The target is a RES domain-containing protein from Betaproteobacteria, and the sequence used may be one domain of it.

Target sequence: MSTNRCFLLSPHKRLSAASFQQARRHHGRWHRTGQQACYGFEHPALAMLEREVITNGRCLMPLYLHEARLPDTQSAPLDLRQVRAGQEQAVGGRFFDNPPQLLAVSSSSVCAEGTIYLISPKHPDFEQIKWSCLRTVNHISP

Starting nanobody (VHH) sequence: QVQLVETGGGLVQPGGSLRLSCTASGFTLSDYFTTWYRQAPGKQRELVAVILPDFGITNYTDSVRGRFTISRDNTKNMVYLQMNSLKPEDTAVYYCNVPGLGSWGQGTQVTVSS

Structure prediction before any mutation:
Amino acid sequence: MSTNRCFLLSPHKRLSAASFQQARRHHGRWHRTGQQACYGFEHPALAMLEREVITNGRCLMPLYLHEARLPDTQSAPLDLRQVRAGQEQAVGGRFFDNPPQLLAVSSSSVCAEGTIYLISPKHPDFEQIKWSCLRTVNHISP
Amino acid sequence: QVQLVETGGGLVQPGGSLRLSCTASGFTLSDYFTTWYRQAPGKQRELVAVILPDFGITNYTDSVRGRFTISRDNTKNMVYLQMNSLKPEDTAVYYCNVPGLGSWGQGTQVTVSS
Repeated sequence: MSTNRCFLLSPHKRLSAASFQQARRHHGRWHRTGQQACYGFEHPALAMLEREVITNGRCLMPLYLHEARLPDTQSAPLDLRQVRAGQEQAVGGRFFDNPPQLLAVSSSSVCAEGTIYLISPKHPDFEQIKWSCLRTVNHISP
Repeated sequence: QVQLVETGGGLVQPGGSLRLSCTASGFTLSDYFTTWYRQAPGKQRELVAVILPDFGITNYTDSVRGRFTISRDNTKNMVYLQMNSLKPEDTAVYYCNVPGLGSWGQGTQVTVSS
């Protein structure tokens, strides 16, 4: 395994596996409304960029930057980079609901050189992720 | 009734090859992830290979990459595992599975021994 950690932003100062049990109210690139999903980013800067794009610059409340330390696995993450446009929700939806392994990866839609992680809360190994809150991240001022 | 049946296992010498087959009934394989798992005696079941539902994009555990090939024949509703350059460490019962559908089958035994 080439990397054992990823990053994400959350309004919550503390994260655990329980934090991801709530079904998503809105669809995303790889999940449908009503699914449990966790997205991680290879670098804090990517997490911040993706949040800025998603919120169109309108997130005014403080967020917390978290590091997820991923458990050792027997295989590299499932590589979804070649999934065709328009198929992401179908493929990702099956992954999140019935994961063949804990981790999948793809390219960020906002920075193609950046790696995003798809992490299924329904995989038994999700409970082994170690969460650390690194710092507060405020809205970026003009 | 959803069912997956594995065939093609056997005894082979190190360096040899085998082709496993997985026959699906009751559903269309190309709509789902299809996986090969294996379980050696006294060990947990481990992922070997995955073929995605879309255009057959594949992934492999590191220990078999370059030696094993998963493939799908949509007209026969079958998935295959071509195993080349077999090693004693590949000895296990091999299972095909669609995560989220049905129970595990009985598997097919692969034994790599001199």

The target site combined a loop around L78, a helix bearing V91, R94 and F95, and a second loop running from N98 to Q101. In the starting binder, F33 of CDR1 lay where these met, CDR2 followed the L78 loop, and P99 of CDR3 rested against target N98 and P100.

Numbering is sequential along each chain rather than by an antibody scheme, and all substitutions are in the binder. The structures and binding effects described are model predictions, so experiments might show something different.

## Candidate 1: CDR2 positions 54 and 57

D54->T + I57->L lowered predicted affinity. In the starting binder, I57 lay against target Q82 and V83, while D54 only grazed target V83, R84 and Q87. The variant could not be placed reliably on the target, so its contacts offered no explanation. The starting design remained the parent sequence.

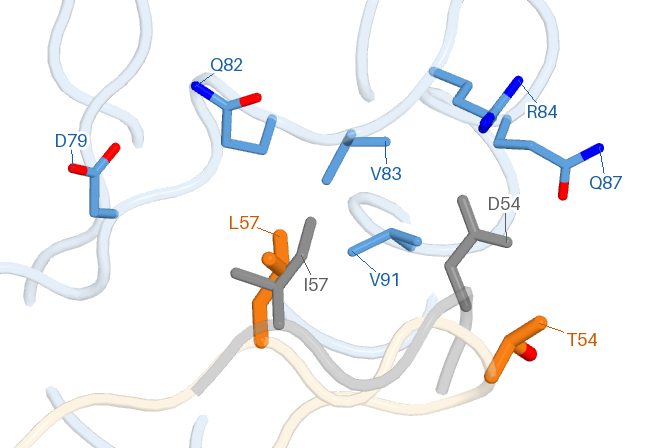
Binder D54->T + I57->L near target Q82, V83, R84 and Q87, with old side chains in gray, new ones in orange and target residues in blue. Dashes in these pictures mark polar contacts in a single prediction; the text follows the consensus of the predictions, so the two can differ.

## Candidate 2: CDR1 positions 32 and 34

Y32->K + T34->V was predicted to be beneficial and became the parent sequence. Binder Y32 had leaned on target R94, whereas K32 made no lasting contact, nor did either residue at position 34. Elsewhere, binder D54 gained a salt bridge to target R94 and contact with V91, and binder F55 reached target V83. Binder D31 lost its backbone hydrogen bond to target R94, while binder F33 and I57 let go of target L78 and V83, respectively. The benefit may have been indirect, arising from the new charge pairing.

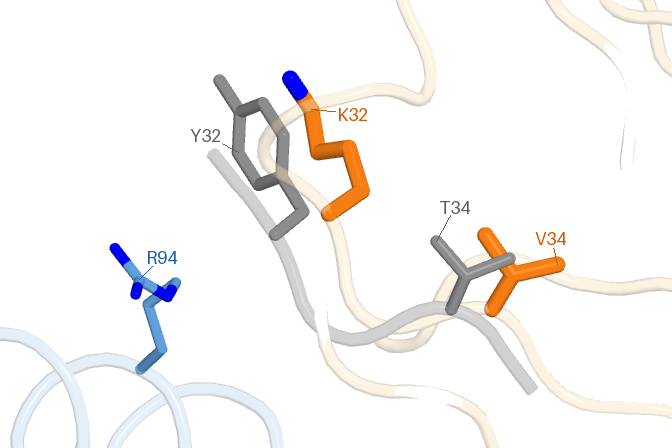
Binder Y32->K + T34->V beside target R94.

## Candidate 3: positions 55 and 99

With F55->M + P99->H, predicted affinity was much lower, and neither substitution was kept. Binder F55 had covered target V83, R84 and Q87, and binder P99 had met target N98 and P100. No dependable binding geometry emerged, leaving it unclear whether losing the aromatic ring or the rigid proline mattered more.

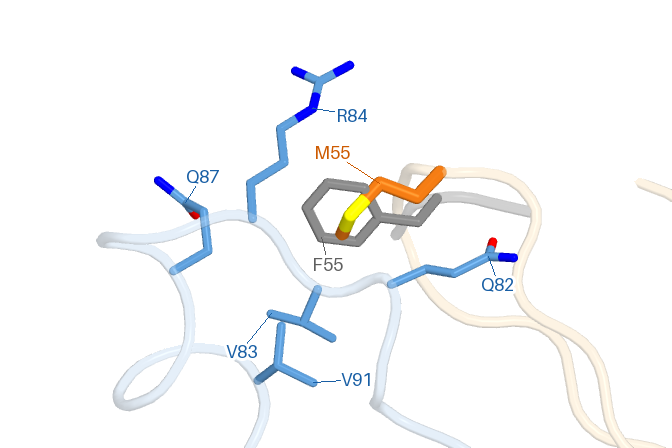
Binder F55->M near target V83, R84 and Q87.

## Candidate 4: positions 50, 57 and 100

V50->I + I57->T + G100->Q was predicted to be strongly deleterious. In the parent sequence, V50 touched target P100, I57 skimmed the target's L78 loop, and G100 in CDR3 brushed target N98. Added bulk at binder positions 50 and 100 may have crowded the interface, but the modelled complex was too uncertain to tell.

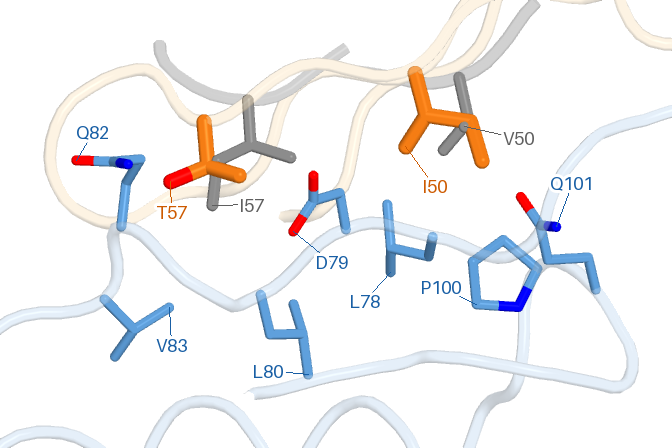
Binder V50->I + I57->T with target L78, L80, Q82 and P100.

## Candidate 5: positions 55 and 100

F55->M + G100->L gave far lower predicted affinity than the parent sequence. It replaced the ring lying on target V83, R84 and Q87 with a flexible chain and put a bulky residue where glycine had approached target N98. The variant found no convincing placement. F55->M had now featured in two large losses, though never alone.

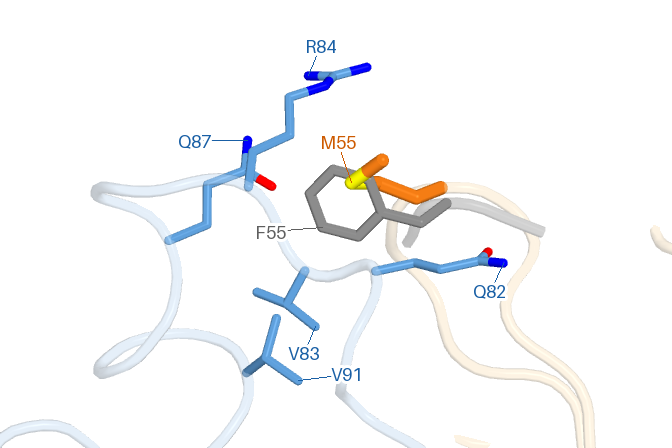
Binder F55->M alongside target Q82, V83, R84 and Q87.

## Candidate 6: CDR2 positions 54 and 57

For D54->E + I57->F, the predicted effect was strongly deleterious. Binder D54 had touched target V91 and paired with R94, while binder I57 sat loosely along the target's L78 loop. Glutamate keeps the charge but reaches farther, and phenylalanine needs more room. Either could have spoiled the fit, although no reliable structure was available to show it.

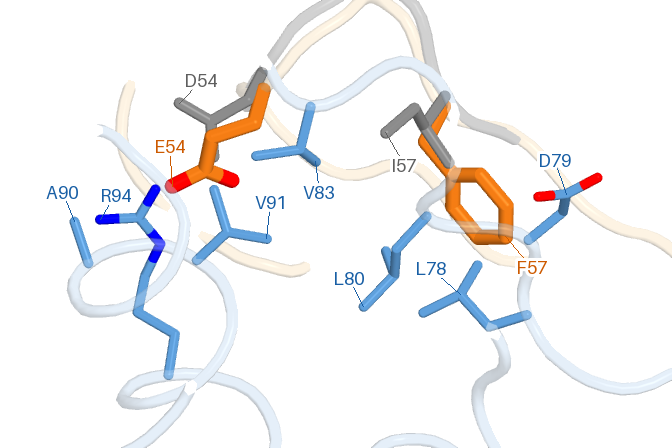
Binder D54->E + I57->F overlaid on the parent sequence's pose, near target L78, V83, V91 and R94.

## Candidate 7: positions 33 and 102

Predicted affinity was much higher with F33->W + G102->D, and both substitutions were carried forward. Binder F33 had contacted target R94, F95 and P100. W33 kept these and also reached target L78 and V91, plausibly because its larger ring covered more nonpolar surface. Binder D54 meanwhile lost its hold on target V91 and R94. Position 102 in CDR3 made no persistent contact before or after, but an indirect contribution from D102 could not be excluded.

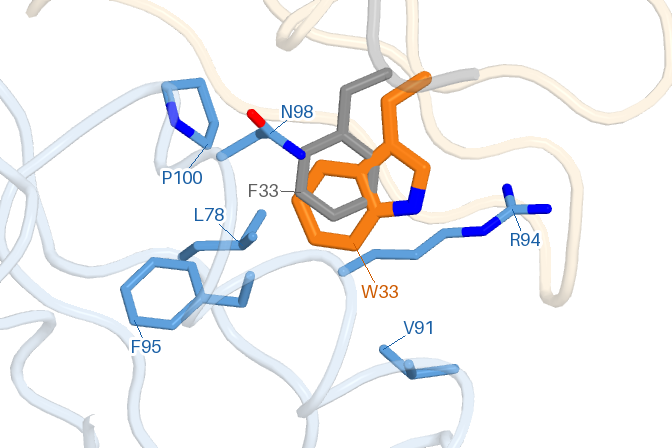
Binder F33->W among target L78, V91, R94, F95 and P100.

## Candidate 8: positions 33, 53 and 55

W33->F + P53->V + F55->V raised predicted affinity and became the parent sequence. The restored F33 kept the tryptophan's contacts except target V91. Binder V53 lost the proline's faint touch on target R94, and binder V55 left target V83, R84 and Q87 to sit lightly by V91 and R94.

Around them, binder L52 shifted from target L78 to V91, binder D54 regained its salt bridge with target R94, and binder T35 met target P100. A reshaped CDR2 may have suited the helix better, but the result did not show that phenylalanine itself beat tryptophan.

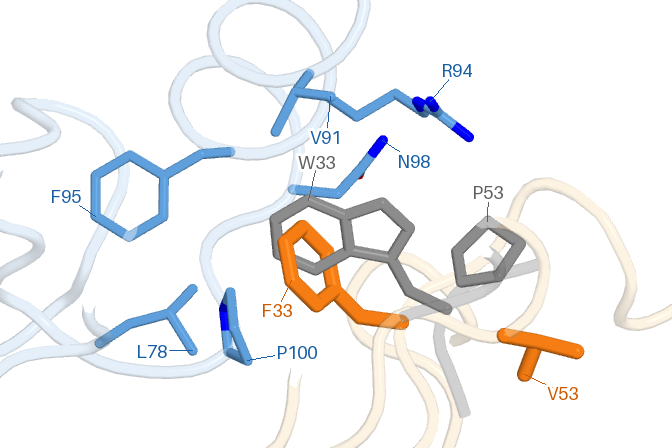
Binder W33->F + P53->V with target L78, V91, R94, F95 and P100.

## Candidate 9: CDR2 positions 57 and 58

I57->V + T58->A was predicted to be deleterious and was dropped. Binder I57 had spanned target L78, L80 and Q82, whereas the shorter valine held only L78. Binder position 58 stayed at the edge of target L78 with either residue. Reduced coverage of this loop was a plausible cause, although the substitutions were not tested apart.

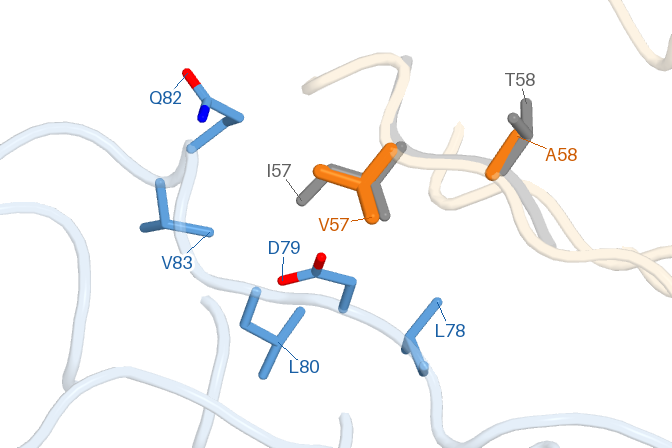
Binder I57->V + T58->A beside target L78, L80 and Q82.

## Candidate 10: positions 33 and 100

F33->Y + G100->D sharply lowered predicted affinity. Binder Y33 kept the phenylalanine's contacts and added a hydrogen bond to the backbone of target V91. Binder D100 pressed on target N98, which glycine had only brushed, while binder P99 lost target P99. The cost of partly burying a hydroxyl or a charge may have outweighed the new interactions.

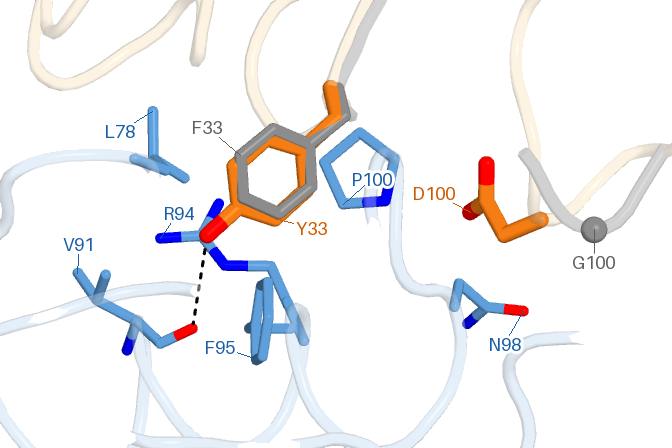
Binder F33->Y + G100->D near target V91, R94, F95 and N98.

## Candidate 11: positions 59 and 99

N59->M + P99->T was predicted to be highly deleterious. Binder N59 in CDR2 had touched target L78 and hydrogen-bonded to target Q101 and the A76 backbone. Methionine lay against target L78 and Q101 but supplied neither bond. Binder T99 kept target N98 and P99 yet lost P100, as did binder T35. Both polar anchoring and nonpolar fit appeared to suffer.

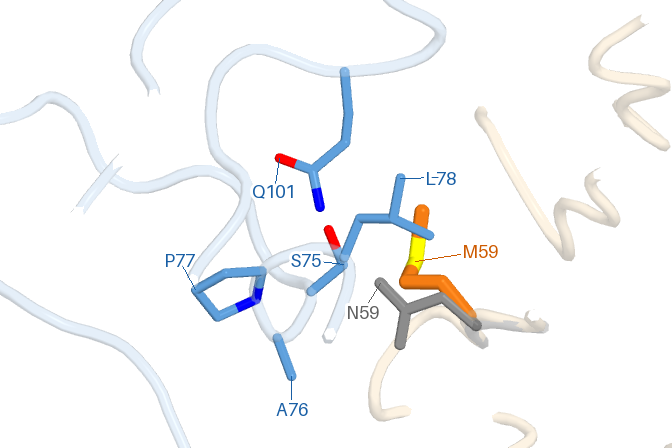
Binder N59->M with target A76, L78 and Q101.

## Candidate 12: positions 56 and 100

G56->N + G100->A was predicted to be roughly neutral, and the parent sequence was retained. Binder position 56 in CDR2 had no stable contact with either residue. Binder A100 settled against target N98 and binder L52 gained target R94, but binder P99 lost target P99. These shifts may have offset one another.

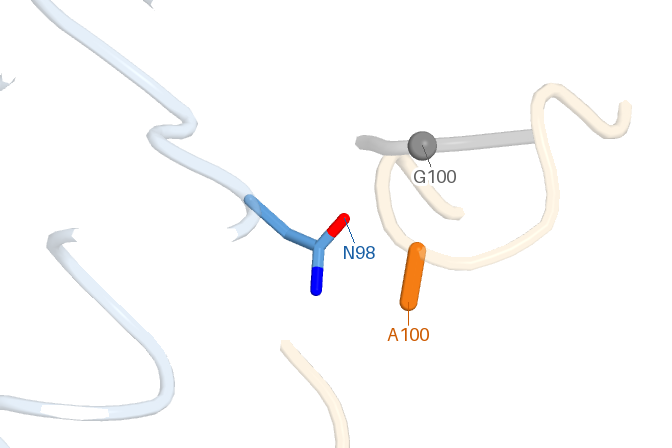
Binder G100->A next to target N98.

## Candidate 13: CDR2 positions 50, 55 and 59

Predicted affinity fell steeply with V50->L + V55->P + N59->D. Binder V50 had met target P100, binder V55 had skirted the helix, and binder N59 had bonded to target A76 and Q101. Aspartate lacks asparagine's side-chain hydrogen-bond donor, proline restricts the backbone, and leucine adds bulk. Any could have contributed, but the variant's position on the target was unresolved.

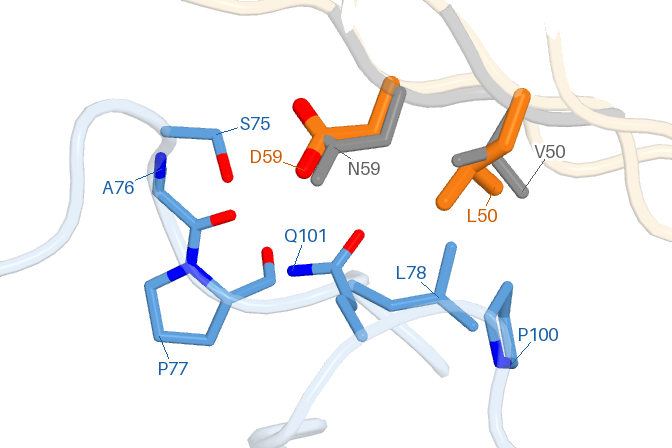
Binder V50->L + N59->D overlaid on the parent sequence's pose, near target A76, L78, P100 and Q101.

## Candidate 14: CDR2 positions 57 and 59

I57->M + N59->I had a strongly deleterious predicted effect. Both original residues had engaged the target's L78 loop, I57 through packing and N59 partly through hydrogen bonding. No trustworthy complex was obtained. However, isoleucine's side chain cannot form hydrogen bonds, so the result was consistent with a need for the amide at position 59.

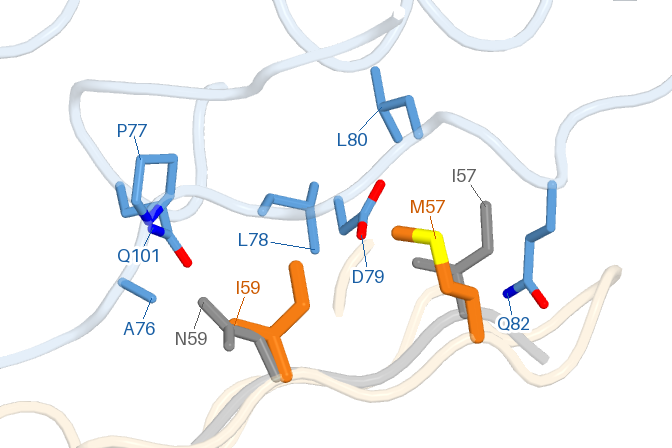
Binder I57->M + N59->I overlaid on the parent sequence's pose, beside target A76, L78, L80 and Q101.

## Candidate 15: positions 50 and 99

With V50->L + P99->Q, predicted affinity was lower. Binder L50 touched target P100 as valine had. Binder Q99 retained target N98 and P100 but not P99, and binder T35 lost target P100. The flexible, polar glutamine may have matched the target's consecutive prolines less well, though leucine could also have disturbed the fit.

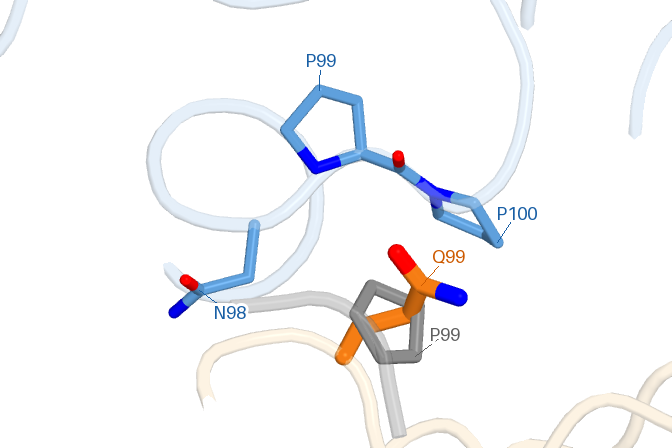
Binder P99->Q facing target N98, P99 and P100.

## Candidate 16: positions 33 and 52

F33->L + L52->F was predicted to be deleterious. Binder L33 kept only target P100, giving up L78, R94 and F95, while binder F52 extended from target V91 to L78 and R94. Binder V55 gained target V91, and binder I57 traded target L78 for V83. Binder T35 and P99 lost target P100 and P99, respectively. A ring at position 52 apparently could not make up for removing the one at 33.

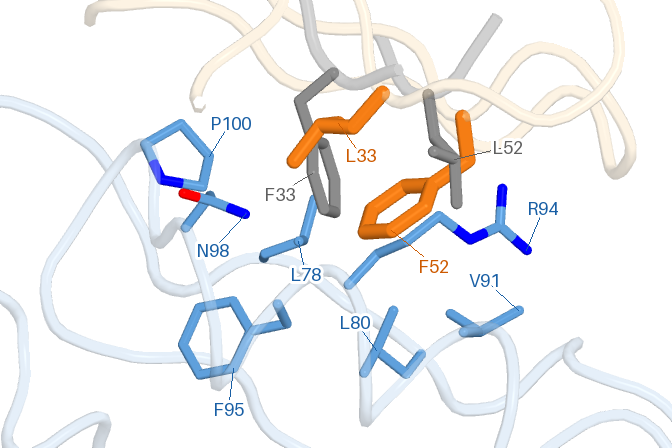
Binder F33->L + L52->F among target L78, V91, R94, F95 and P100.

## Candidate 17: positions 33 and 99

F33->Y + P99->L left predicted affinity far below that of the parent sequence. Binder Y33 preserved the phenylalanine's contacts, this time without a hydrogen bond to the target. Binder L99 held target N98 and P99, but both it and binder T35 lost target P100. An unsatisfied hydroxyl, poorer packing around target P100, or both could have been responsible.

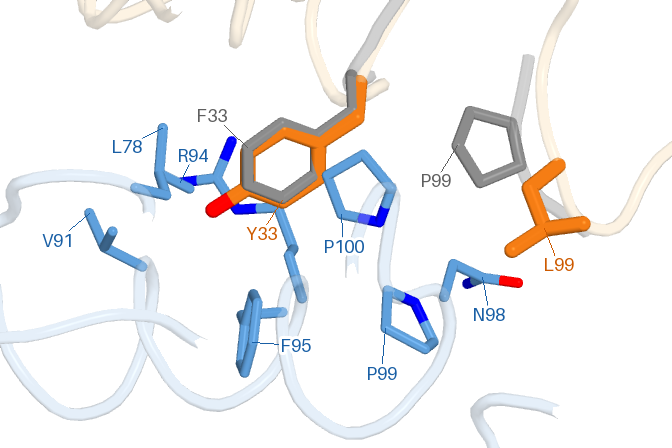
Binder F33->Y + P99->L with target R94, F95, N98, P99 and P100.

## The final design and what the target favors

Candidate 8 was the best design overall, with much higher predicted affinity than the start and a confidently modelled interface. Its net substitutions were Y32->K + T34->V + P53->V + F55->V + G102->D. None of these residues made a firm target contact, which suggests that any help they gave was indirect.

Final sequence: QVQLVETGGGLVQPGGSLRLSCTASGFTLSDKFVTWYRQAPGKQRELVAVILVDVGITNYTDSVRGRFTISRDNTKNMVYLQMNSLKPEDTAVYYCNVPGLDSWGQGTQVTVSS

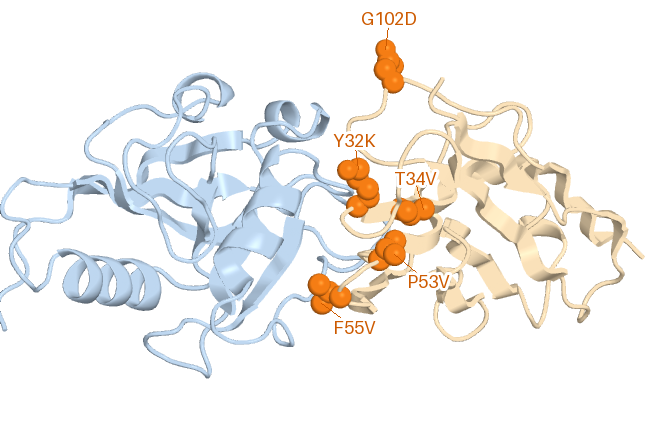
The final complex, with the target in pale blue, the binder in pale orange and side chains that differ from the start as orange spheres.

The predictions favored an aromatic residue at binder position 33, phenylalanine or tryptophan, against target L78, R94, F95 and P100. Along the helix, they favored binder L52 on target V91 and the short acidic D54 paired with target R94, which also made a backbone hydrogen bond with binder D31.

On the target's loops, they favored binder I57 for its nonpolar reach across target L78, L80 and Q82, and the binder N59 amide for hydrogen bonds to target A76 and Q101. Compact binder residues T35, V50 and P99 surrounded target P100, while framework T61 and D62 hydrogen-bonded to the backbone of target Q74.

The predictions disfavored candidates with tyrosine or leucine at binder position 33, methionine or proline at 55, a larger residue at 50, or replacements for D54, I57, N59 or P99. At binder position 100, alanine was tolerated, whereas glutamine, leucine and aspartate each accompanied a large predicted loss. Because every candidate combined substitutions, these preferences remain inferences about the individual positions.